The target is a toxin from Hyphomicrobiales.

Target sequence: MSFRLTPAADDDVLAIYAHSKSTFGVRQAERYYQELVACFSVLADQPRMARQRLEFDPPFRAHFHASHVIAYIEAGQDILILRVFHAHQDWPNLM

Starting binder, an 84-residue minibinder: MSEYKEEDLNEKERAMLKKLRKMLKDFERAKKEQEKAVERVKKDPSDKRLKKLNKLNDRLLDIAYQIEQLYDKFEKEYYRRVNR

Modelled complex:
């Protein structure tokens, strides 16, 4: 299984990278980005790492990784990354 | 939280920050447990390991929400008081 990002998730990842670069420098930002992308692959291999949150319409899965919450769904044989929020954002109200 | 000096807080506000610090420590401990559970699922994605990881994910998301709620309450109390 593989993964794809929505345009909104692409923007989220770019914002995370930009913030990391300005705060910690380019080497740390690249390391963090690679770890985040590796996490997307782990979720694609086992989508059930997070339960489906039926309280939302439409439902999605929310996995905690480092300081972020990855919102995704299963889409055919792949997963679709919907958003990547900071863990302390009010992400339920941003979906 | 580092933007608030202890001397600028009343007793209620200091108690709220003390609780926030404890919740942040609990959150970090729960993060380490969740990271271990992720590694176990990567090695063998049994239903038991997946269920434990799901519960730890839910716990982390809940603690993060509670921290945000308490921090928001703290800021509202502080700014309401200093803007009187």
């Amino acid at each position: 299984m593989s993964f794809r990002l929505t345009p909104a998730a692409d923007d989220d990842v770019l914002a995370i990278y930009a913030h990391s670069k300005s705060t910690f420098g380019v080497r740390q930002a690249e390391r963090y980005y690679q770890e985040l992308v590796a996490c997307f692959s782990v979720l694609a291999d086992q989508p059930r790492m997070a339960r489906q949150r039926l309280e939302f319409d439409p439902p999605f899965r929310a996995h905690f990784h480092a300081s972020h919450v990855i919102a995704y769904i299963e889409a055919g044989q792949d997963i679709l990354i919907l958003r990547v929020f900071h863990a302390h954002q009010d992400w339920p109200n941003l979906m | 939280m580092s933007e608030y000096k202890e001397e600028d807080l009343n007793e209620k506000e200091r108690a709220m920050l003390k609780k926030l610090r404890k919740m942040l420590k609990d959150f970090e401990r729960a993060k380490k447990e969740q990271e271990k559970a992720v590694e176990r699922v990567k090695k063998d994605p049994s239903d038991k390991r997946l269920k434990k990881l799901n519960k730890l994910n839910d716990r982390l998301l809940d603690i993060a929400y509670q921290i945000e709620q308490l921090y928001d309450k703290f800021e509202k109390e502080y700014y309401r008081r200093v803007n009187r």

None of these binders was made or tested, so every structure and binding effect here is a prediction.

## Variant 1: D47N, N57Q, L60I

These swaps all fell in the binder's second helix. D47 formed a salt bridge with the target's R48, N57 hydrogen-bonded to its H63 and the backbone of M49 and F64, and L60 rested against F64.

Compared with the starting design, the first reference, this variant showed essentially no change in predicted affinity. N47 lost the salt bridge, while Q57 and I60 kept their predecessors' contacts, suggesting that the charge pair was dispensable. The swaps were not kept.

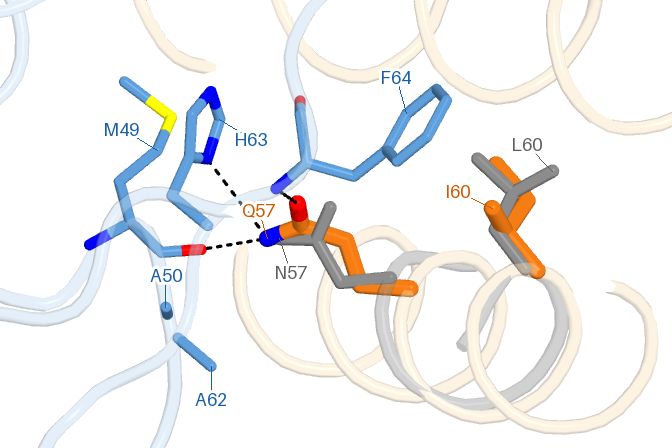
N57Q and L60I near the target's M49, H63 and F64, with old side chains in gray, new ones in orange and target residues in blue. The close-ups each come from a single predicted structure, whose polar contacts are dashed; only those that persist from model to model count as bonds in the text.

## Variant 2: Q34K, N54Q, A64S

In the binder's first helix, Q34 hydrogen-bonded to the backbone of the target's F64. In the second, N54 touched the target's A50 and R51, and A64 sat against its A87.

Together, the swaps made predicted binding far weaker. No reliable pose emerged, so there were no new contacts to inspect and no way to single out a culprit.

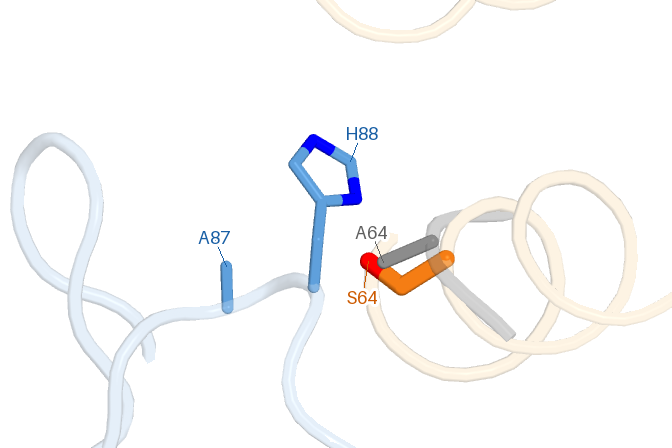
A64S, overlaid on the reference's pose, beside the target's A87 and H88.

## Variant 3: K31F

The binder's K31, in the first helix, lay against the target's F64.

With phenylalanine there, the binder was expected to bind much less avidly than the reference, and it could not be placed on the target with confidence. A rigid ring may have been harder to accommodate than a flexible lysine, but no contacts were available to check that.

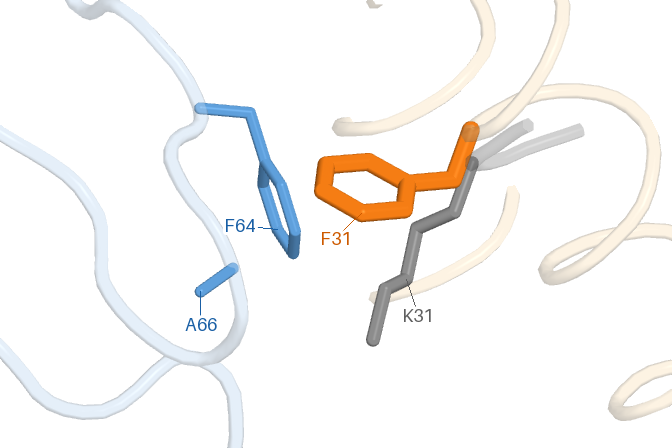
K31F beside the target's F64 and A66.

## Variant 4: N54Q

This swap was now tried alone, lengthening the binder side chain that touched the target's A50 and R51 by one methylene.

The change seemed to help predicted binding, and the variant became the reference. Q54 kept those contacts and added a hydrogen bond to the backbone of the target's R48, probably thanks to its longer reach. Nearby, the binder's N57 traded its hydrogen bonds with the target's M49 and H63 for one to the A62 backbone. In hindsight, N54Q alone was unlikely to explain variant 2.

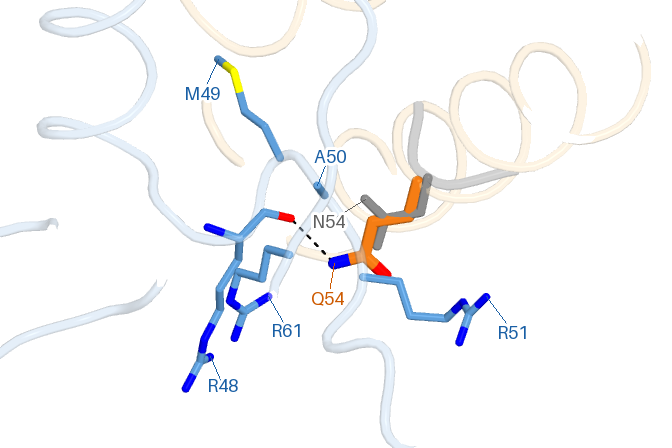
N54Q among the target's R48, M49, A50 and R51.

## Variant 5: K31Q, Y65M, E68F

The binder's K31 leaned on the target's F64. Late in the second helix, Y65 had no stable partner and E68 only grazed the target's H88.

The result was a predicted loss of affinity. Q31 hydrogen-bonded to the backbone of the target's A66, M65 reached its P92, and F68 spread across H88, Q89 and D90. These additions did not explain the loss, a reminder that more contact need not mean a better design.

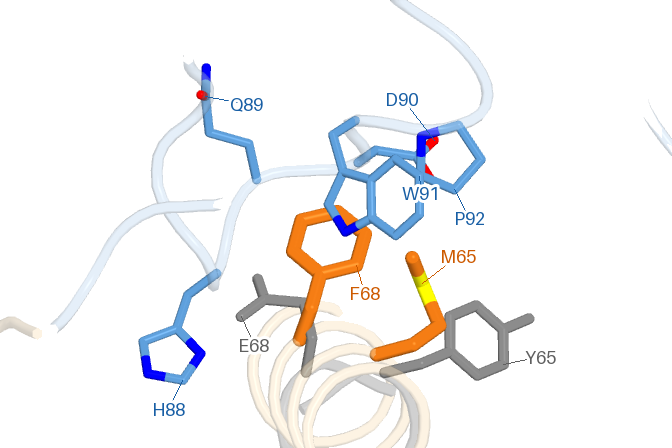
E68F and Y65M alongside the target's H88, Q89, D90 and P92.

## Variant 6: L61Y

The binder's L61, in the second helix, nestled among the target's A62, F64, V69 and W91.

The tyrosine variant's predicted binding paralleled the reference's. Y61 still touched the target's A62 and F64 but exchanged V69 and W91 for R53 and F56. This largely hydrophobic patch apparently had room for a ring, with gains offsetting losses. Leucine stayed.

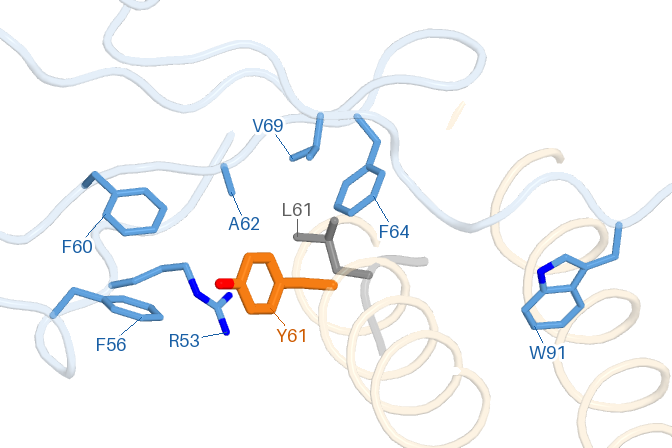
L61Y with the target's R53, F56, A62, F64, V69 and W91.

## Variant 7: L50W

Near the start of the second helix, the binder's L50 fitted against the target's Q46, R48 and M49.

Compared with the reference, the binder carrying L50W showed a large loss of predicted affinity and had no dependable pose. Tryptophan's double ring may simply have been too big to sit against this loop.

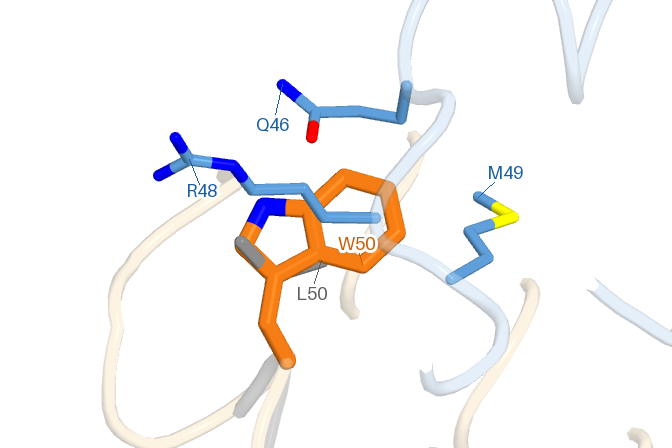
L50W, overlaid on the reference's pose, next to the target's Q46, R48 and M49.

## Variant 8: L60F

The binder's L60 was one of several side chains gathered around the target's F64.

L60F made modelled binding much weaker. F60 still touched the target's F64, but the binder's L61 no longer did, and its N57 returned to its original hydrogen bonds. Since isoleucine had been tolerated here in variant 1, the larger ring probably crowded a snug cluster.

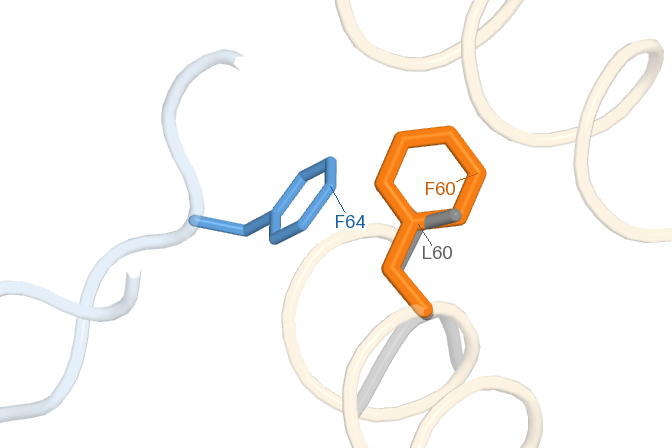
L60F beside the target's F64.

## Variant 9: F27G, L50K, L60Y

Each swap replaced a hydrophobic contact. The binder's F27, in the first helix, and L60 both met the target's F64, while L50 lay along its Q46, R48 and M49.

This binder was expected to bind far less avidly than the reference, and no convincing pose was found. Any of the swaps could have contributed: glycine tends to destabilize helices, lysine brought positive charge near the target's R48, and tyrosine put another ring at position 60.

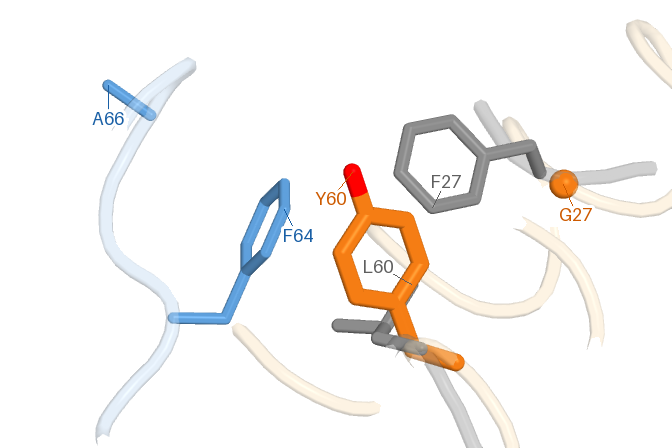
L60Y and F27G, overlaid on the reference's pose, near the target's F64 and A66.

## Variant 10: V38I, Y65M, E68Q

The binder's V38, in the first helix, only brushed the target's M49 and H63. Y65 had no regular partner, and E68 hardly reached the target's H88.

The combination seemed to help predicted binding and became the new reference. I38 settled against the target's M49, M65 against P92 and Q68 against H88. Modest, uncharged side chains may have filled gaps at both ends of the interface. No swap could take the credit alone, and Y65M had also been part of the weaker variant 5.

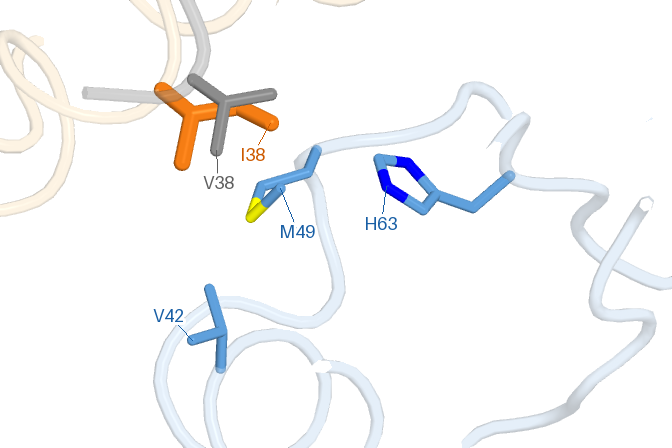
V38I near the target's V42, M49 and H63.

## Variant 11: Q34A

This swap trimmed the binder side chain that hydrogen-bonded to the backbone of the target's F64.

Predicted affinity came out about level, and the reference stood. A34 made no lasting contact, and the binder's V41 replaced I38 against the target's M49. The hydrogen bond seemed to be worth little, perhaps because water could satisfy the same backbone group.

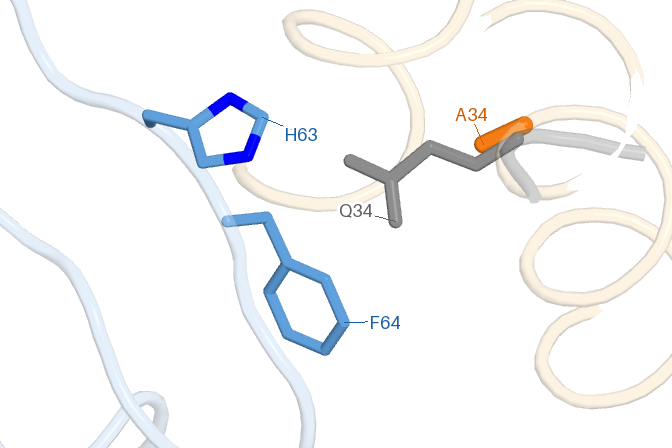
Q34A beside the target's H63 and F64.

## Variant 12: P45A, K55D, Q68F

P45, in the loop between the binder's helices, touched the target's Q46. K55, in the second helix, had no consistent partner, and Q68 rested on the target's H88.

The variant's modelled binding roughly matched the reference's, so it was set aside. A45 drew away from the target's Q46, D55 formed a salt bridge with R51, and F68 covered H88 and Q89. Either these changes mattered little or they cancelled out.

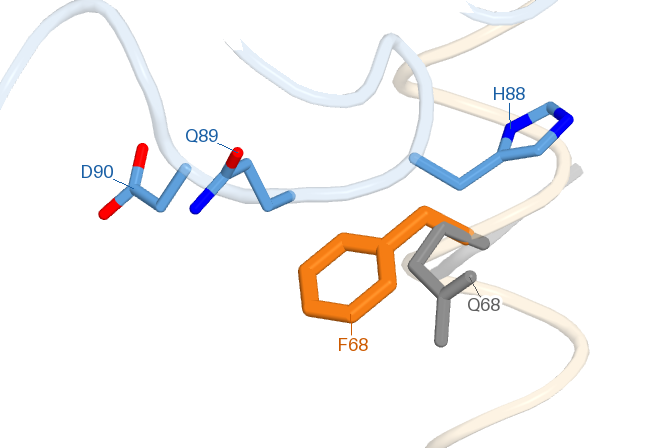
Q68F next to the target's H88, Q89 and D90.

## Variant 13: K31F, M65S, Q68Y

In the reference, the binder's K31, M65 and Q68 touched the target's F64, P92 and H88, respectively.

This variant showed a loss of predicted affinity. F31 met the target's F64 and A66, and Y68 stayed on H88, but the short S65 lost P92. That lost contact may have mattered, though K31F was also suspect after variant 3.

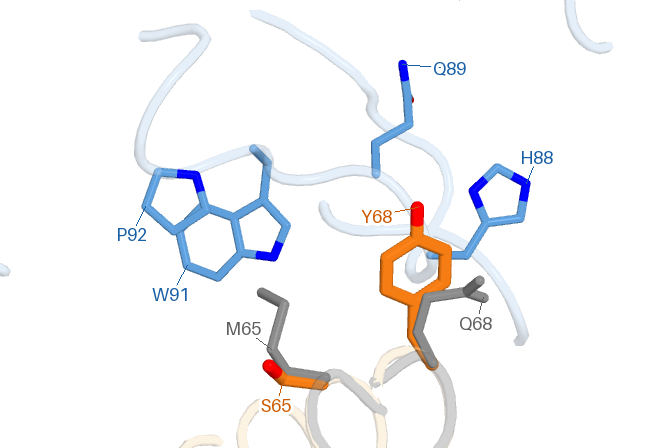
Q68Y and M65S near the target's H88, Q89, W91 and P92.

## Variant 14: K55D

Here the charge reversal was tried by itself, at a binder position with no steady hold on the target.

K55D made predicted binding no different to speak of, and was not kept. D55 again paired with the target's R51. The binder's D58 already formed a salt bridge with that arginine, so another acid may have had little to add.

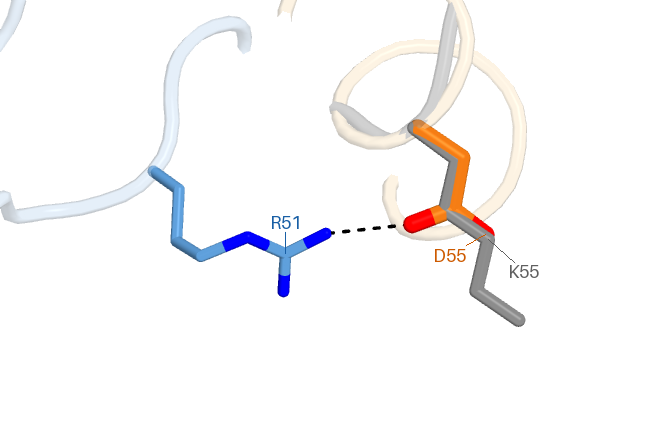
K55D beside the target's R51.

## Variant 15: P45A, K51E, K55D

The binder's P45 sat against the target's Q46, while its K51 and K55, both in the second helix, lacked stable partners.

This binder was expected to bind about as avidly as the reference, which stayed in place. A45 only skimmed the target's Q46. D55 paired with the target's R51, which E51 scarcely reached. Extra negative charge again brought no clear benefit, possibly because water competes well for exposed charges.

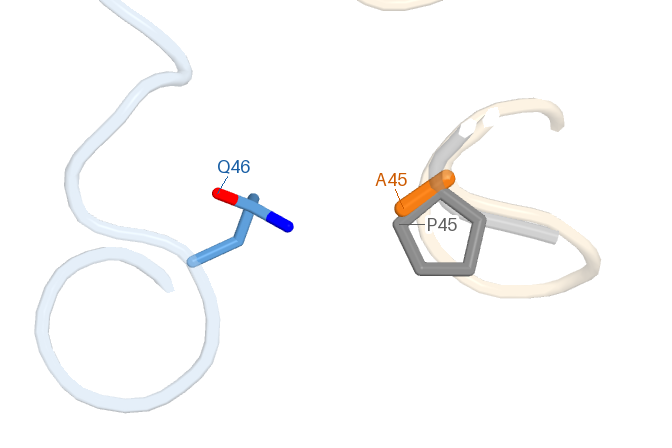
P45A next to the target's Q46.

## Variant 16: I38Y, N57Q, L61I

The binder's I38 touched the target's M49, and N57 hydrogen-bonded to the target backbone at A62 and F64. L61 sat among the target's A62, F64, V69 and W91.

The changes seemed to hurt predicted binding. Y38 extended to the target's V42 and H63, Q57 bonded to H63 and the backbone of M49 and F64, and I61 exchanged V69 for R53. The binder's Q68 also lost the target's H88. N57Q had been tolerated in variant 1, so the bulk at 38 or the altered branching at 61 seemed likelier causes, though neither was isolated.

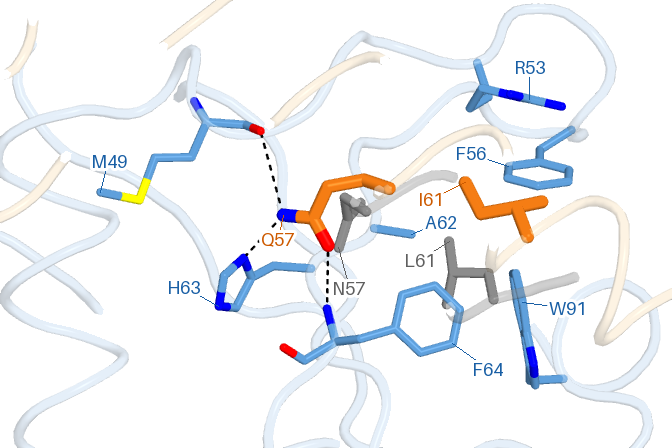
L61I and N57Q among the target's M49, R53, A62, H63, F64 and W91.

## Variant 17: Q54K, D58V, L60V

The binder's Q54 hydrogen-bonded to the backbone of the target's R48, D58 formed salt bridges with its R51 and R53, and L60 touched its F64.

Predicted affinity fell sharply, and no trustworthy pose remained. Adding a lysine and removing an aspartate beside an arginine-rich loop probably made the charges less compatible. The valines, which favor helices only weakly, may also have contributed.

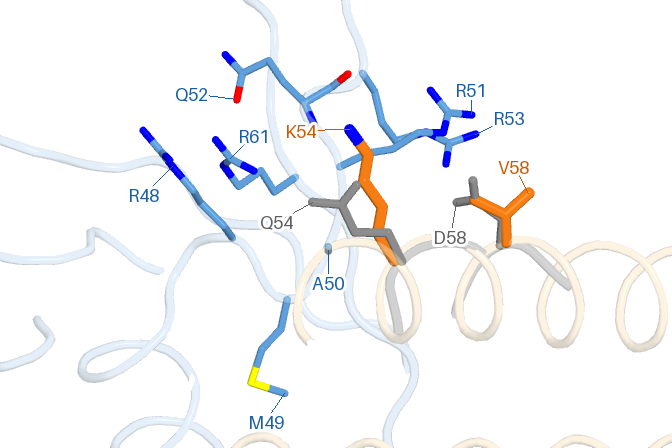
Q54K and D58V, overlaid on the reference's pose, near the target's R48, R51 and R53.

## Variant 18: L17M, F27L, P45G

The binder's L17, in the first helix, made no persistent contact with the target. F27 lay against the target's F64, and P45 against its Q46.

The variant's predicted binding was on a par with the reference's, and the swaps were not kept. M17 stayed clear of the target, while L27 and G45 only grazed their predecessors' partners. The binder's K31 gained a hydrogen bond to the backbone of the target's A66, which may have compensated.

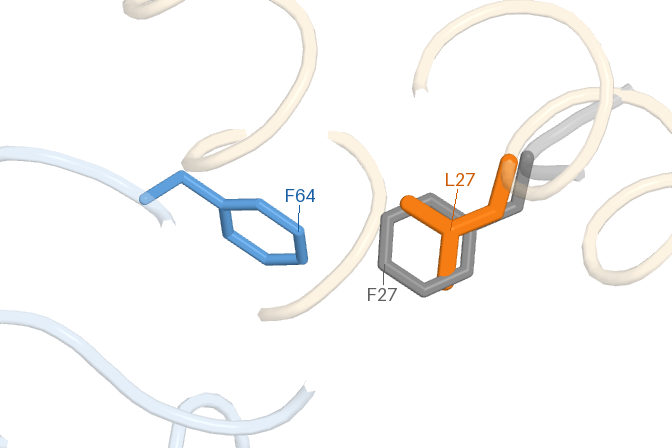
F27L beside the target's F64.

## What this target wants

The best design was variant 10, carrying V38I, N54Q, Y65M and E68Q. It was predicted to bind far better than the starting design, with a confidently modelled interface.

Final sequence: MSEYKEEDLNEKERAMLKKLRKMLKDFERAKKEQEKAIERVKKDPSDKRLKKLQKLNDRLLDIAMQIQQLYDKFEKEYYRRVNR

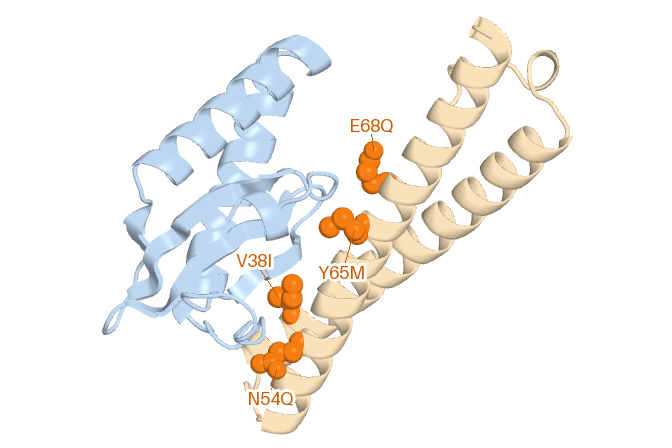
The whole final complex, with the target in pale blue, the binder in pale orange and side chains that differ from the start as orange spheres.

The predictions favored a second helix anchored by medium-sized hydrophobic side chains: L50 and L53 against the target's M49, and L60 and L61 around its F64. Binder position 61 also accepted tyrosine, and lysine remained the safest choice at 31.

Among the binder's polar residues, glutamine at 54, reaching the backbone of the target's R48, was the only swap to improve predicted binding alone. An amide at 57 bonded to the target strand around H63, and D58 complemented the target's R51 and R53, though its role was never isolated. I38, M65 and Q68 were favored as a set, meeting the target's M49, P92 and H88.

The predictions argued against large rings at binder positions 31, 50 and 60 and, less directly, against making the face opposite the target's arginines more positive. Positions 27, 34, 45 and 47 tolerated some loss of contact, while extra acids at 51 and 55 offered no clear predicted gain.